Mutations in a nanobody designed against a PIR Superfamily Protein

The target was a PIR Superfamily Protein from Caudoviricetes, or possibly one domain of it: MKSCYSERPEMIQKLDDNSYAFNYNIEEVKKDDETYYECEQVIINESNINDDSIIRDVLLNNWDVNQQLKMVNDYFAYKLGLNKDEMCKTRYENFLDFRSKLKTSVTKSII

The starting nanobody, numbered sequentially along its chain, was: EVQLVESGGGVVQPGGSLRLSCVASRINFWISLMAWYRQTPGNQRDWLATITVLGRTNYADSVKGRFTVSRDNAKNTVYLQMNSLRPEDTALYYCRDDWSDYWGQGTLVTVSS

Folding the sequences together gives this model.
């Protein structure tokens, strides 16, 4: 979900006792003599967070369980020669690459 | 409102080189699988290359070794370096974010002597 801020937000922001905001892809925008920040935001409804819970929630925000299962099934159909569409391979590669990028970012933010 | 703007097309002799650019507006490059396609009149768009968020690339056999895809996430831009161009590479070239269904206007590449 896109969010707007007048100042650059923190990547992980405690909202209250039971929730956090995870802010990523933070970009500065200049429009009509104003400067503000846009980012993608995931609300994590948990009292305690860790790397694994953040990664899970961010992944689910971008791809629901059915979409994630479809990507895995499509990848294996491609590898088995049952589906020749190259996008079946590359969509799953992109998912894993995003997960790796996310894990690196999250690990640095919590510690 | 996602917009994809391809540029860098032109006329080149066989064996020549061109570099295409694609600037995407209001796209989340943090998750974007970016791809290049081309289309000749009367045919469907042919997939050429993909690049993942970490720079992992894949190519169609017809362009492997001659074309190189790259990306600059800070500029929301994807590039296609085309070398050793052949007359059959003449086409309208498009970029795309695979997650969305948006297509740009394309950029025309003509390879002729």
């Amino acid at each position: 979900m896109k969010s707007c801020y007048s100042e650059r937000p923190e990547m992980i922001q405690k909202l209250d006792d039971n929730s956090y905001a995870f802010n990523y892809n933070i970009e500065e925008v200049k429009k009509d003599d104003e400067t503000y920040y846009e980012c993608e935001q995931v609300i994590i409804n948990e009292s305690n967070i860790n790397d694994d819970s953040i990664i899970r929630d961010v992944l689910l925000n971008n791809w629901d369980v059915n979409q994630q299962l479809k990507m895995v099934n499509d990848y294996f159909a491609y590898k088995l020669g049952l589906n020749k569409d190259e996008m079946c391979k590359t969509r799953y590669e992109n998912f894993l690459d995003f997960r790796s990028k996310l894990k690196t970012s999250v690990t640095k933010s919590i510690i | 409102e996602v917009q994809l703007v391809e540029s860098g097309g032109g006329v080149v002799q066989p064996g020549g080189s061109l570099r295409l650019s694609c600037v995407a507006s209001r796209i989340n490059f943090w998750i974007s699988l970016m791809a290049w396609y081309r289309q000749t009149p009367g045919n469907q768009r042919d997939w050429l290359a993909t690049i993942t968020v970490l720079g992992r690339t894949n190519y169609a056999d017809s362009v492997k070794g001659r074309f190189t895809v790259s990306r600059d996430n800070a500029k929301n831009t994807v590039y296609l370096q085309m070398n050793s161009l052949r007359p059959e590479d003449t086409a309208l070239y498009y970029c795309r974010d695979d997650w969305s269904d948006y297509w740009g206007q394309g950029t025309l590449v003509t390879v002729s002597s």

All structures and effects on binding described here were computed, and none was measured.

The first variant combined W30E and L33N in the binder's CDR1 loop with L54R and R56Y in CDR2, and came out far behind the starting design in the prediction. Binder W30 had rested against target Y24, N25, F98 and K101, while binder R56 had formed a salt bridge with target D97. The variant could not be placed reliably. A carboxylate is plausibly a poor substitute for an indole among aromatic neighbours, but no single mutation could be blamed.

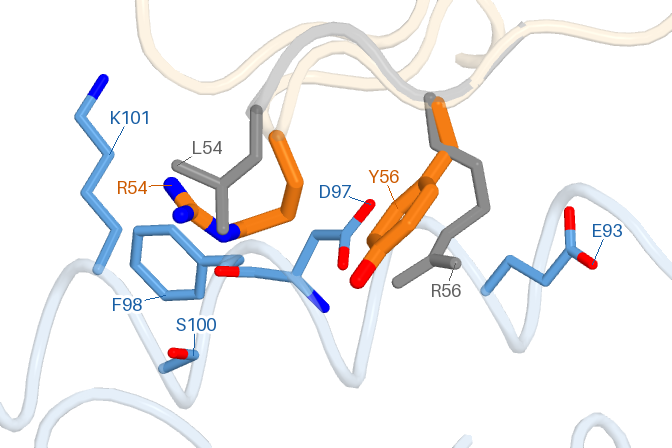
L54R and R56Y overlaid on the earlier pose near target E93, D97 and K101, with old side chains gray, new ones orange and target residues blue. The close-ups each come from a single predicted structure, whose polar contacts are dashed; a bond that most other predictions lack is treated as absent in the text.

For R26G and N28F in CDR1 with L54F and N58S in CDR2, the predicted effect was strongly negative. Both asparagines had made hydrogen bonds, N28 to target N25 and N58 to target K89 and E93. No dependable pose emerged, but phenylalanine lacks the polar group for such bonds, and serine may have been too short.

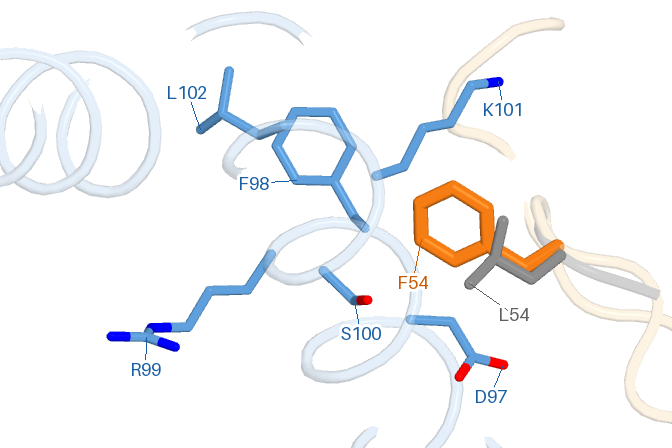
L54F overlaid on the earlier pose near target D97, F98 and K101.

A variant carrying I31V in CDR1 and T50R, T52I and V53A in CDR2 came out far behind in the prediction. Binder I31 had nestled against target N62, W63 and F98, and binder T52 had hydrogen-bonded to target D97. The mutations shortened two nonpolar side chains, removed that hydroxyl and added a bulky charge, but the resulting complex was too uncertain to show which mattered.

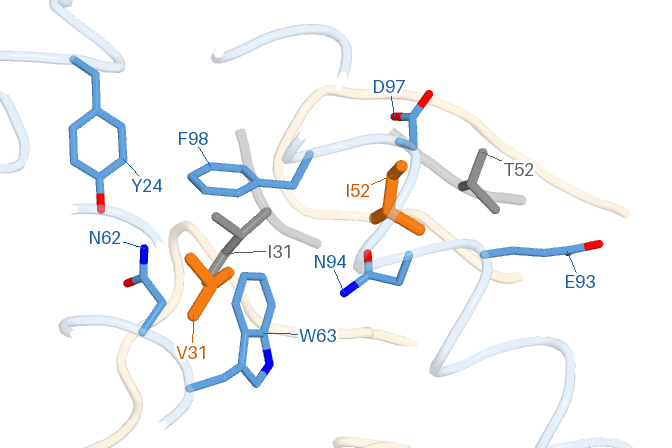
I31V and T52I with target N62, W63, D97 and F98.

Together, S32F and L33S in CDR1 and T52S and L54S in CDR2 had a large negative predicted effect. Binder L33 had lain against target T90, R91 and N94, whereas binder S32 had only grazed N94. A ring at position 32 might have crowded the loop, although there was no trustworthy model to confirm this.

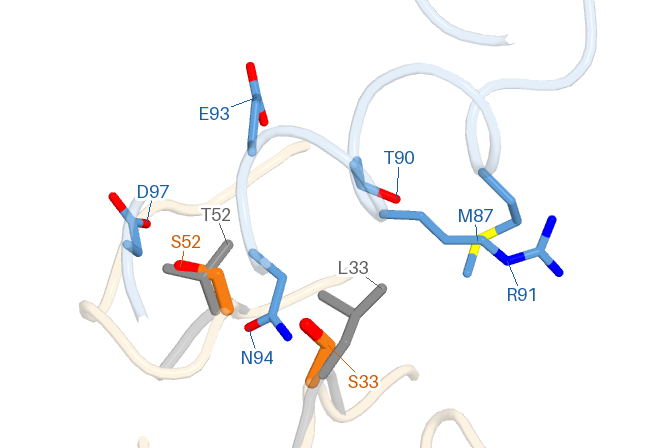
L33S and T52S overlaid on the earlier pose near target T90, R91, N94 and D97.

The next variant joined I27T, F29Y and L33S in CDR1 to W99Y in CDR3. It fell far behind the running best in the prediction. Binder I27 and F29 had made little or no contact, while binder W99 had leaned on target W63. With the new contacts unresolved, lost packing could not be distinguished from a change in loop shape.

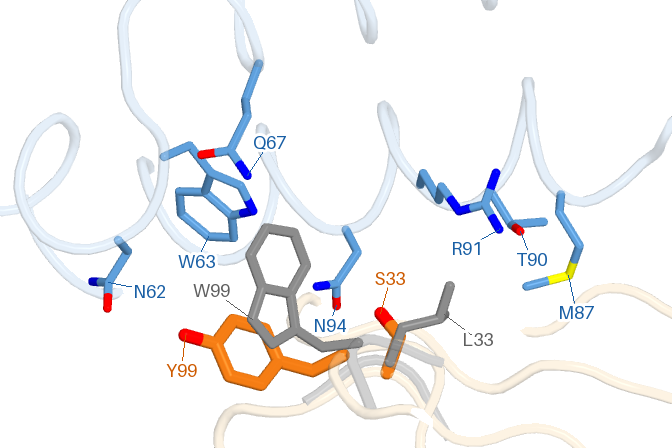
W99Y and L33S overlaid on the earlier pose near target W63, T90 and R91.

The predicted effect of W30F, I31L, L54R and W99F, spread over all three loops, was strongly negative. Binder W30, I31 and W99 had between them covered the target's aromatic Y24, W63 and F98. Their replacements stayed hydrophobic, yet no convincing pose was found. Altered shapes or the new charge at position 54 could have been responsible.

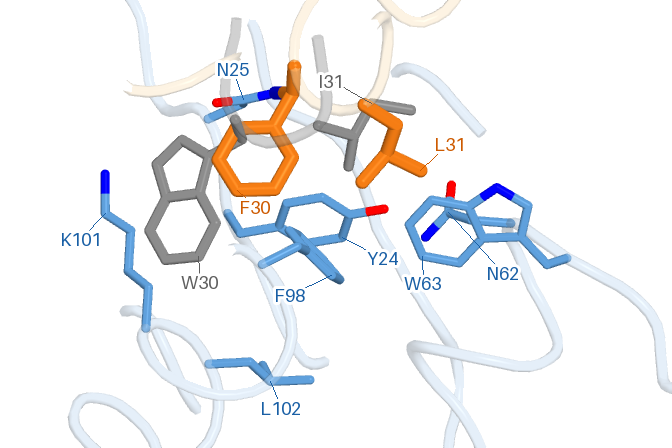
W30F and I31L with target Y24, W63 and F98.

V53H alone, in CDR2, came out far behind in the prediction. The valine had packed against target D97 and F98 while its backbone hydrogen-bonded to target N94. The histidine variant had no well-defined placement, and its larger, more polar ring presumably fitted this site poorly.

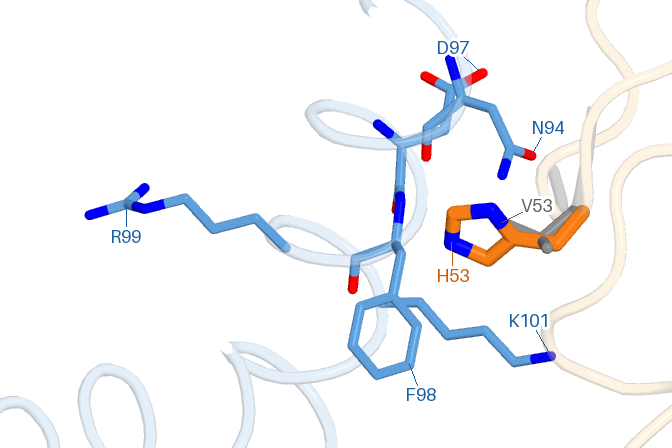
V53H overlaid on the earlier pose near target N94, D97 and F98.

The single CDR1 mutation L33I had a large negative predicted effect. Leucine's packing against target T90, R91 and N94 gave way to an uncertain complex. Isoleucine is the same size but branches nearer the backbone, which suggested that shape mattered here.

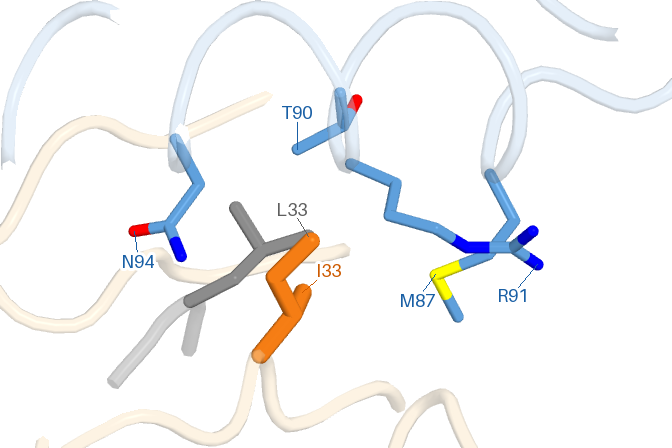
L33I with target M87, T90, R91 and N94.

With F29E in CDR1, L54D and R56N in CDR2 and D98E in CDR3, the variant came out about level in the prediction and was not kept. Binder E98 preserved the salt bridge to target R91, but N56 lost the one to target D97. The new acids at 29 and 54 sat near like charges, target E27 and D97 respectively. Binder R26 meanwhile gained a salt bridge to target E27 and a hydrogen bond to the backbone of target N25, which may have offset those costs.

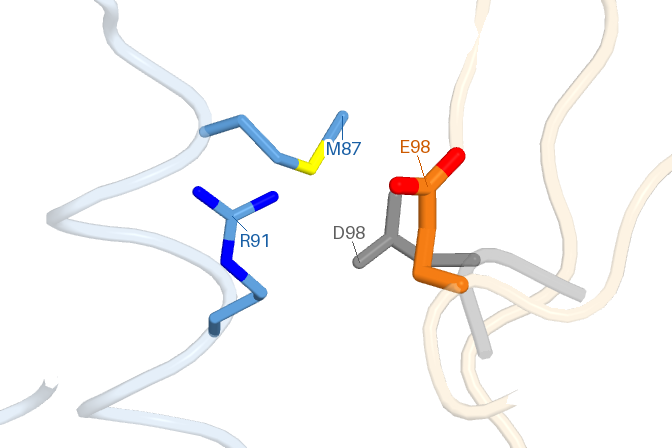
D98E with target M87 and R91.

When R56N was made by itself in CDR2, the predicted effect was strongly negative. It removed the arginine that had touched target E93 and paired with target D97, leaving no reliable pose. A positive charge suits that acidic stretch of helix, but the preceding variant had tolerated the same mutation, so its value apparently depended on the rest of the binder.

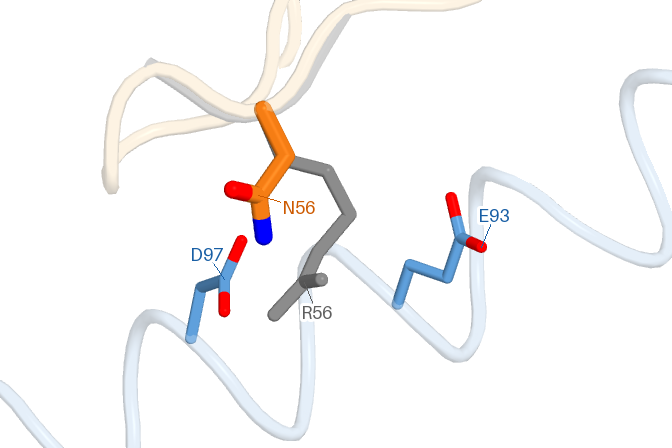
R56N overlaid on the earlier pose near target E93 and D97.

N28L, W30D and S32Q in CDR1, with V53I in CDR2, came out behind in the prediction. The binder gave up the amide that had bonded to target N25 and the indole that had met target Y24 and F98. Either loss could have contributed, but where the new side chains lay remained unclear.

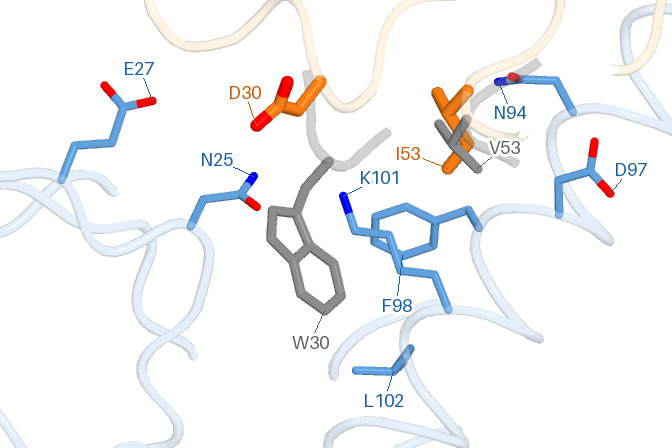
V53I and W30D with target N25, D97, F98 and K101.

Combining W30F and S32F in CDR1 with T52S and L54S in CDR2 put the variant far behind in the prediction, and the starting design remained the running best. Binder W30, T52 and L54 had all contacted the target helix bearing D97 and K101. Smaller side chains may have covered it less well, though the modelled arrangement was too doubtful to tell.

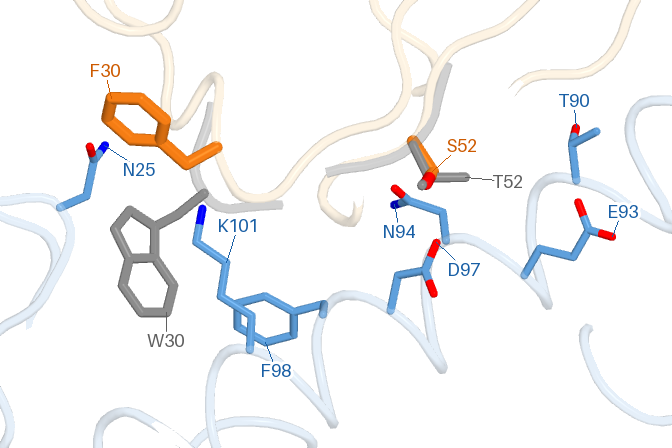
W30F and T52S overlaid on the earlier pose near target D97, F98 and K101.

L33G, in CDR1, came out far ahead in the prediction and became the running best. The leucine's packing against target T90, R91 and N94 disappeared, and the glycine backbone hydrogen-bonded to N94. Binder A35 and Y37 now reached target M87, and binder V53 packed against N94, although binder N28, W30 and T50 lost some contact. Removing the side chain probably let the binder settle differently against the helix.

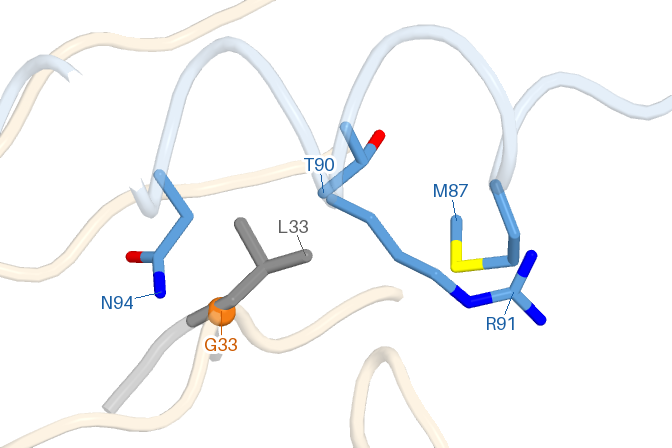
L33G with target M87, T90, R91 and N94.

On that background, S32A in CDR1, T50S in CDR2, and R96Y and W99Y in CDR3 had a positive predicted effect, and all were carried forward. Binder S50 added a hydrogen bond to target T90, and R96Y removed a positive charge near target R91. Binder Y99 kept the contact with target W63 and traded tryptophan's wider packing for a hydrogen bond to target N62. Position 32 still only brushed target N94, and binder G33 lost its bond there. The new hydrogen bonds and reduced repulsion may have helped, but none was tested separately.

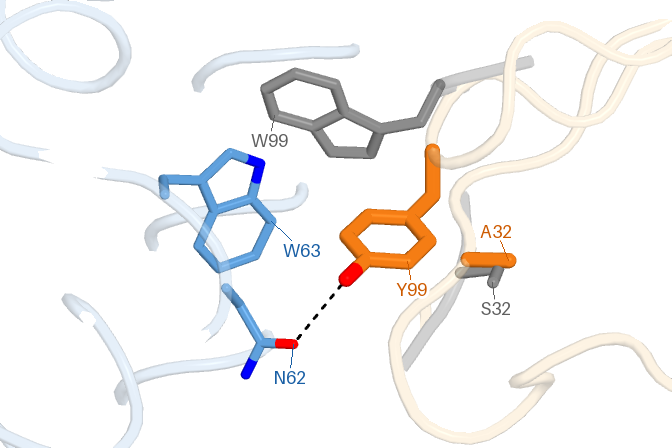
W99Y and S32A with target N62 and W63, the old binder overlaid on the new pose.

The next variant paired the reversions G33L and Y96R with D98Q and Y99T in CDR3. It came out ahead in the prediction and became the running best. Binder L33 regained its packing against target T90, R91 and N94, and the binder's framework N76 gained a hydrogen bond to target E27. Binder Q98 stayed against target M87 without the salt bridge to R91, while T99 only skimmed target W63 and N94. These contacts did not readily explain the gain, and the merit of leucine at 33 may have depended on its neighbours.

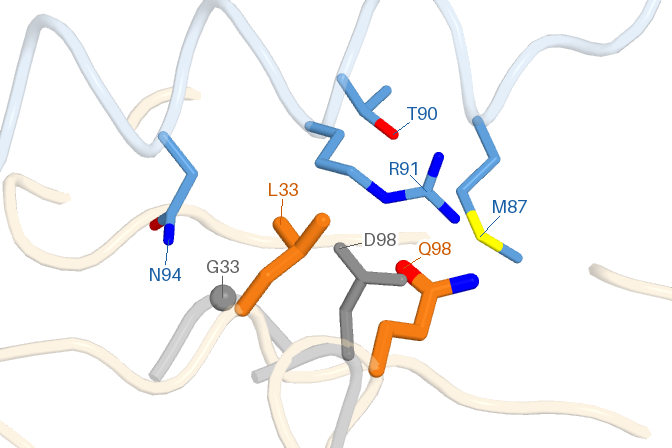
D98Q and G33L with target M87, T90, R91 and N94.

R26H, in CDR1, left the prediction essentially unchanged and was not adopted. Arginine and histidine both made only glancing contact with target E38, consistent with a position that contributed little in this design.

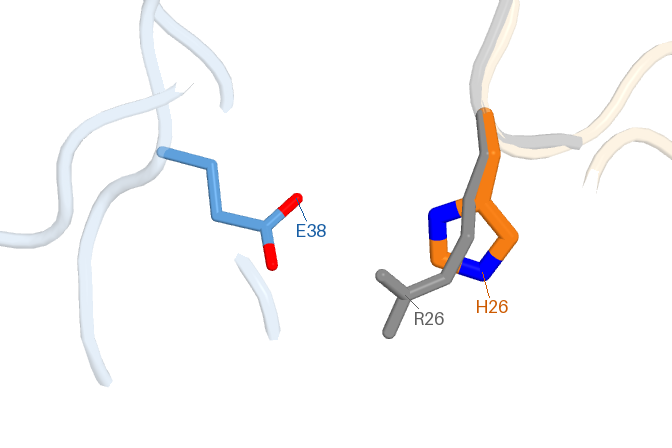
R26H with target E38.

For R26N, N28Q and I31L in CDR1 with Q98I in CDR3, the predicted effect was strongly negative. Binder N28 had hydrogen-bonded to target Y24 and packed against target E40, whereas the longer glutamine hardly engaged the surface. Binder L31 kept target N62 and F98 but lost W63, and the bond from binder N76 to target E27 disappeared. These losses seemingly outweighed added packing, such as that of binder I98 against target R91.

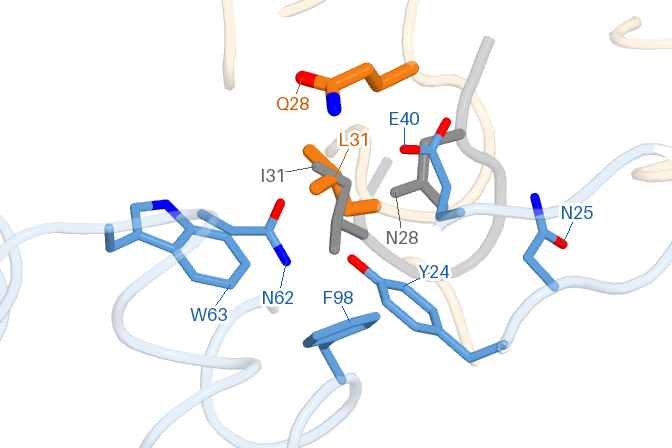
I31L and N28Q with target Y24, E40, N62, W63 and F98.

V53S, in CDR2, came out far behind the running best in the prediction. Serine kept the backbone bond to target N94 and added hydrogen bonds to target N94 and K101, but lost valine's packing against target D97 and F98. Polar groups must shed water to bond at an interface, so the new bonds may have repaid little of the lost nonpolar contact.

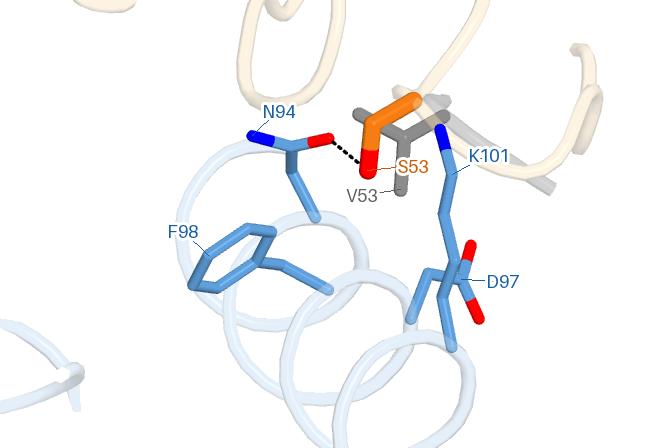
V53S with target N94, D97, F98 and K101.

At the same position, V53F had a large negative predicted effect. The ring retained valine's contacts and also reached target K101. However, binder W30 lost its own contact with K101, and binder N28 parted from target Y24 and E40. The added bulk appeared to displace the neighbouring CDR1 loop.

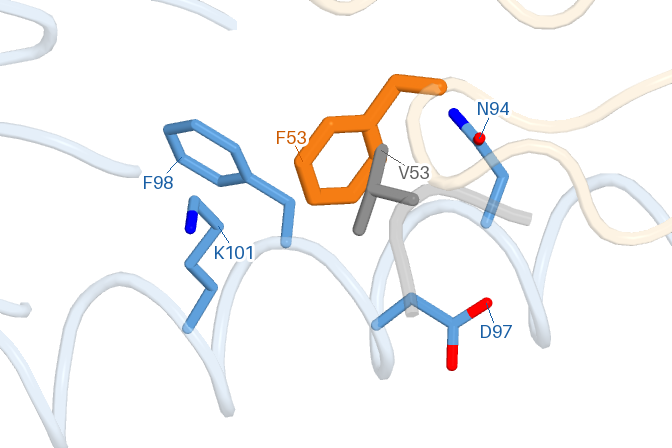
V53F with target N94, D97, F98 and K101.

The best design overall carried S32A, T50S, D98Q and W99T, and came out far ahead of the start in the prediction, with a confidently modelled interface. Its sequence was: EVQLVESGGGVVQPGGSLRLSCVASRINFWIALMAWYRQTPGNQRDWLASITVLGRTNYADSVKGRFTVSRDNAKNTVYLQMNSLRPEDTALYYCRDQTSDYWGQGTLVTVSS

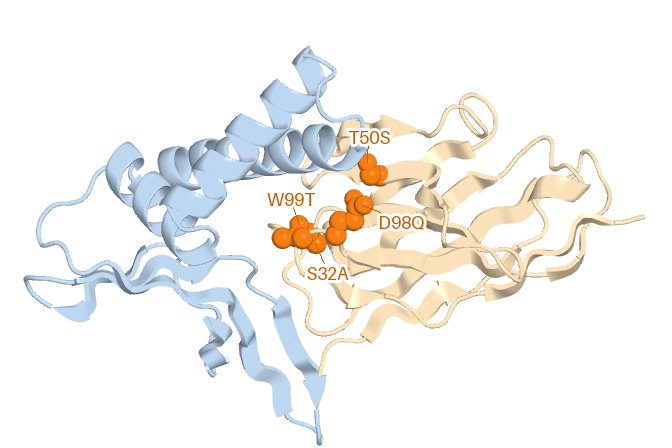
The whole final complex, with the target pale blue, the binder pale orange and side chains that differ from the start as orange spheres.

Against this target, the predictions favored nonpolar side chains around the target's Y24, W63 and F98, supplied by binder W30, I31 and V53. The evidence was clearest at 53, where compact valine came out far ahead of histidine, serine and phenylalanine. Support for tryptophan at 30 and isoleucine at 31 came only from combined mutations. Around this core, the favored design placed polar partners: binder N28 at target Y24, T52 and R56 at target D97, N58 at target K89 and E93, and N76 at target E27.

Binder position 33 accepted glycine or leucine, depending on context, and CDR3 needed neither a salt bridge from 98 nor an aromatic ring at 99 in the best combination. The predictions argued against isoleucine at 33, polar or bulky residues at 53, and exchanging R56 for asparagine on its own.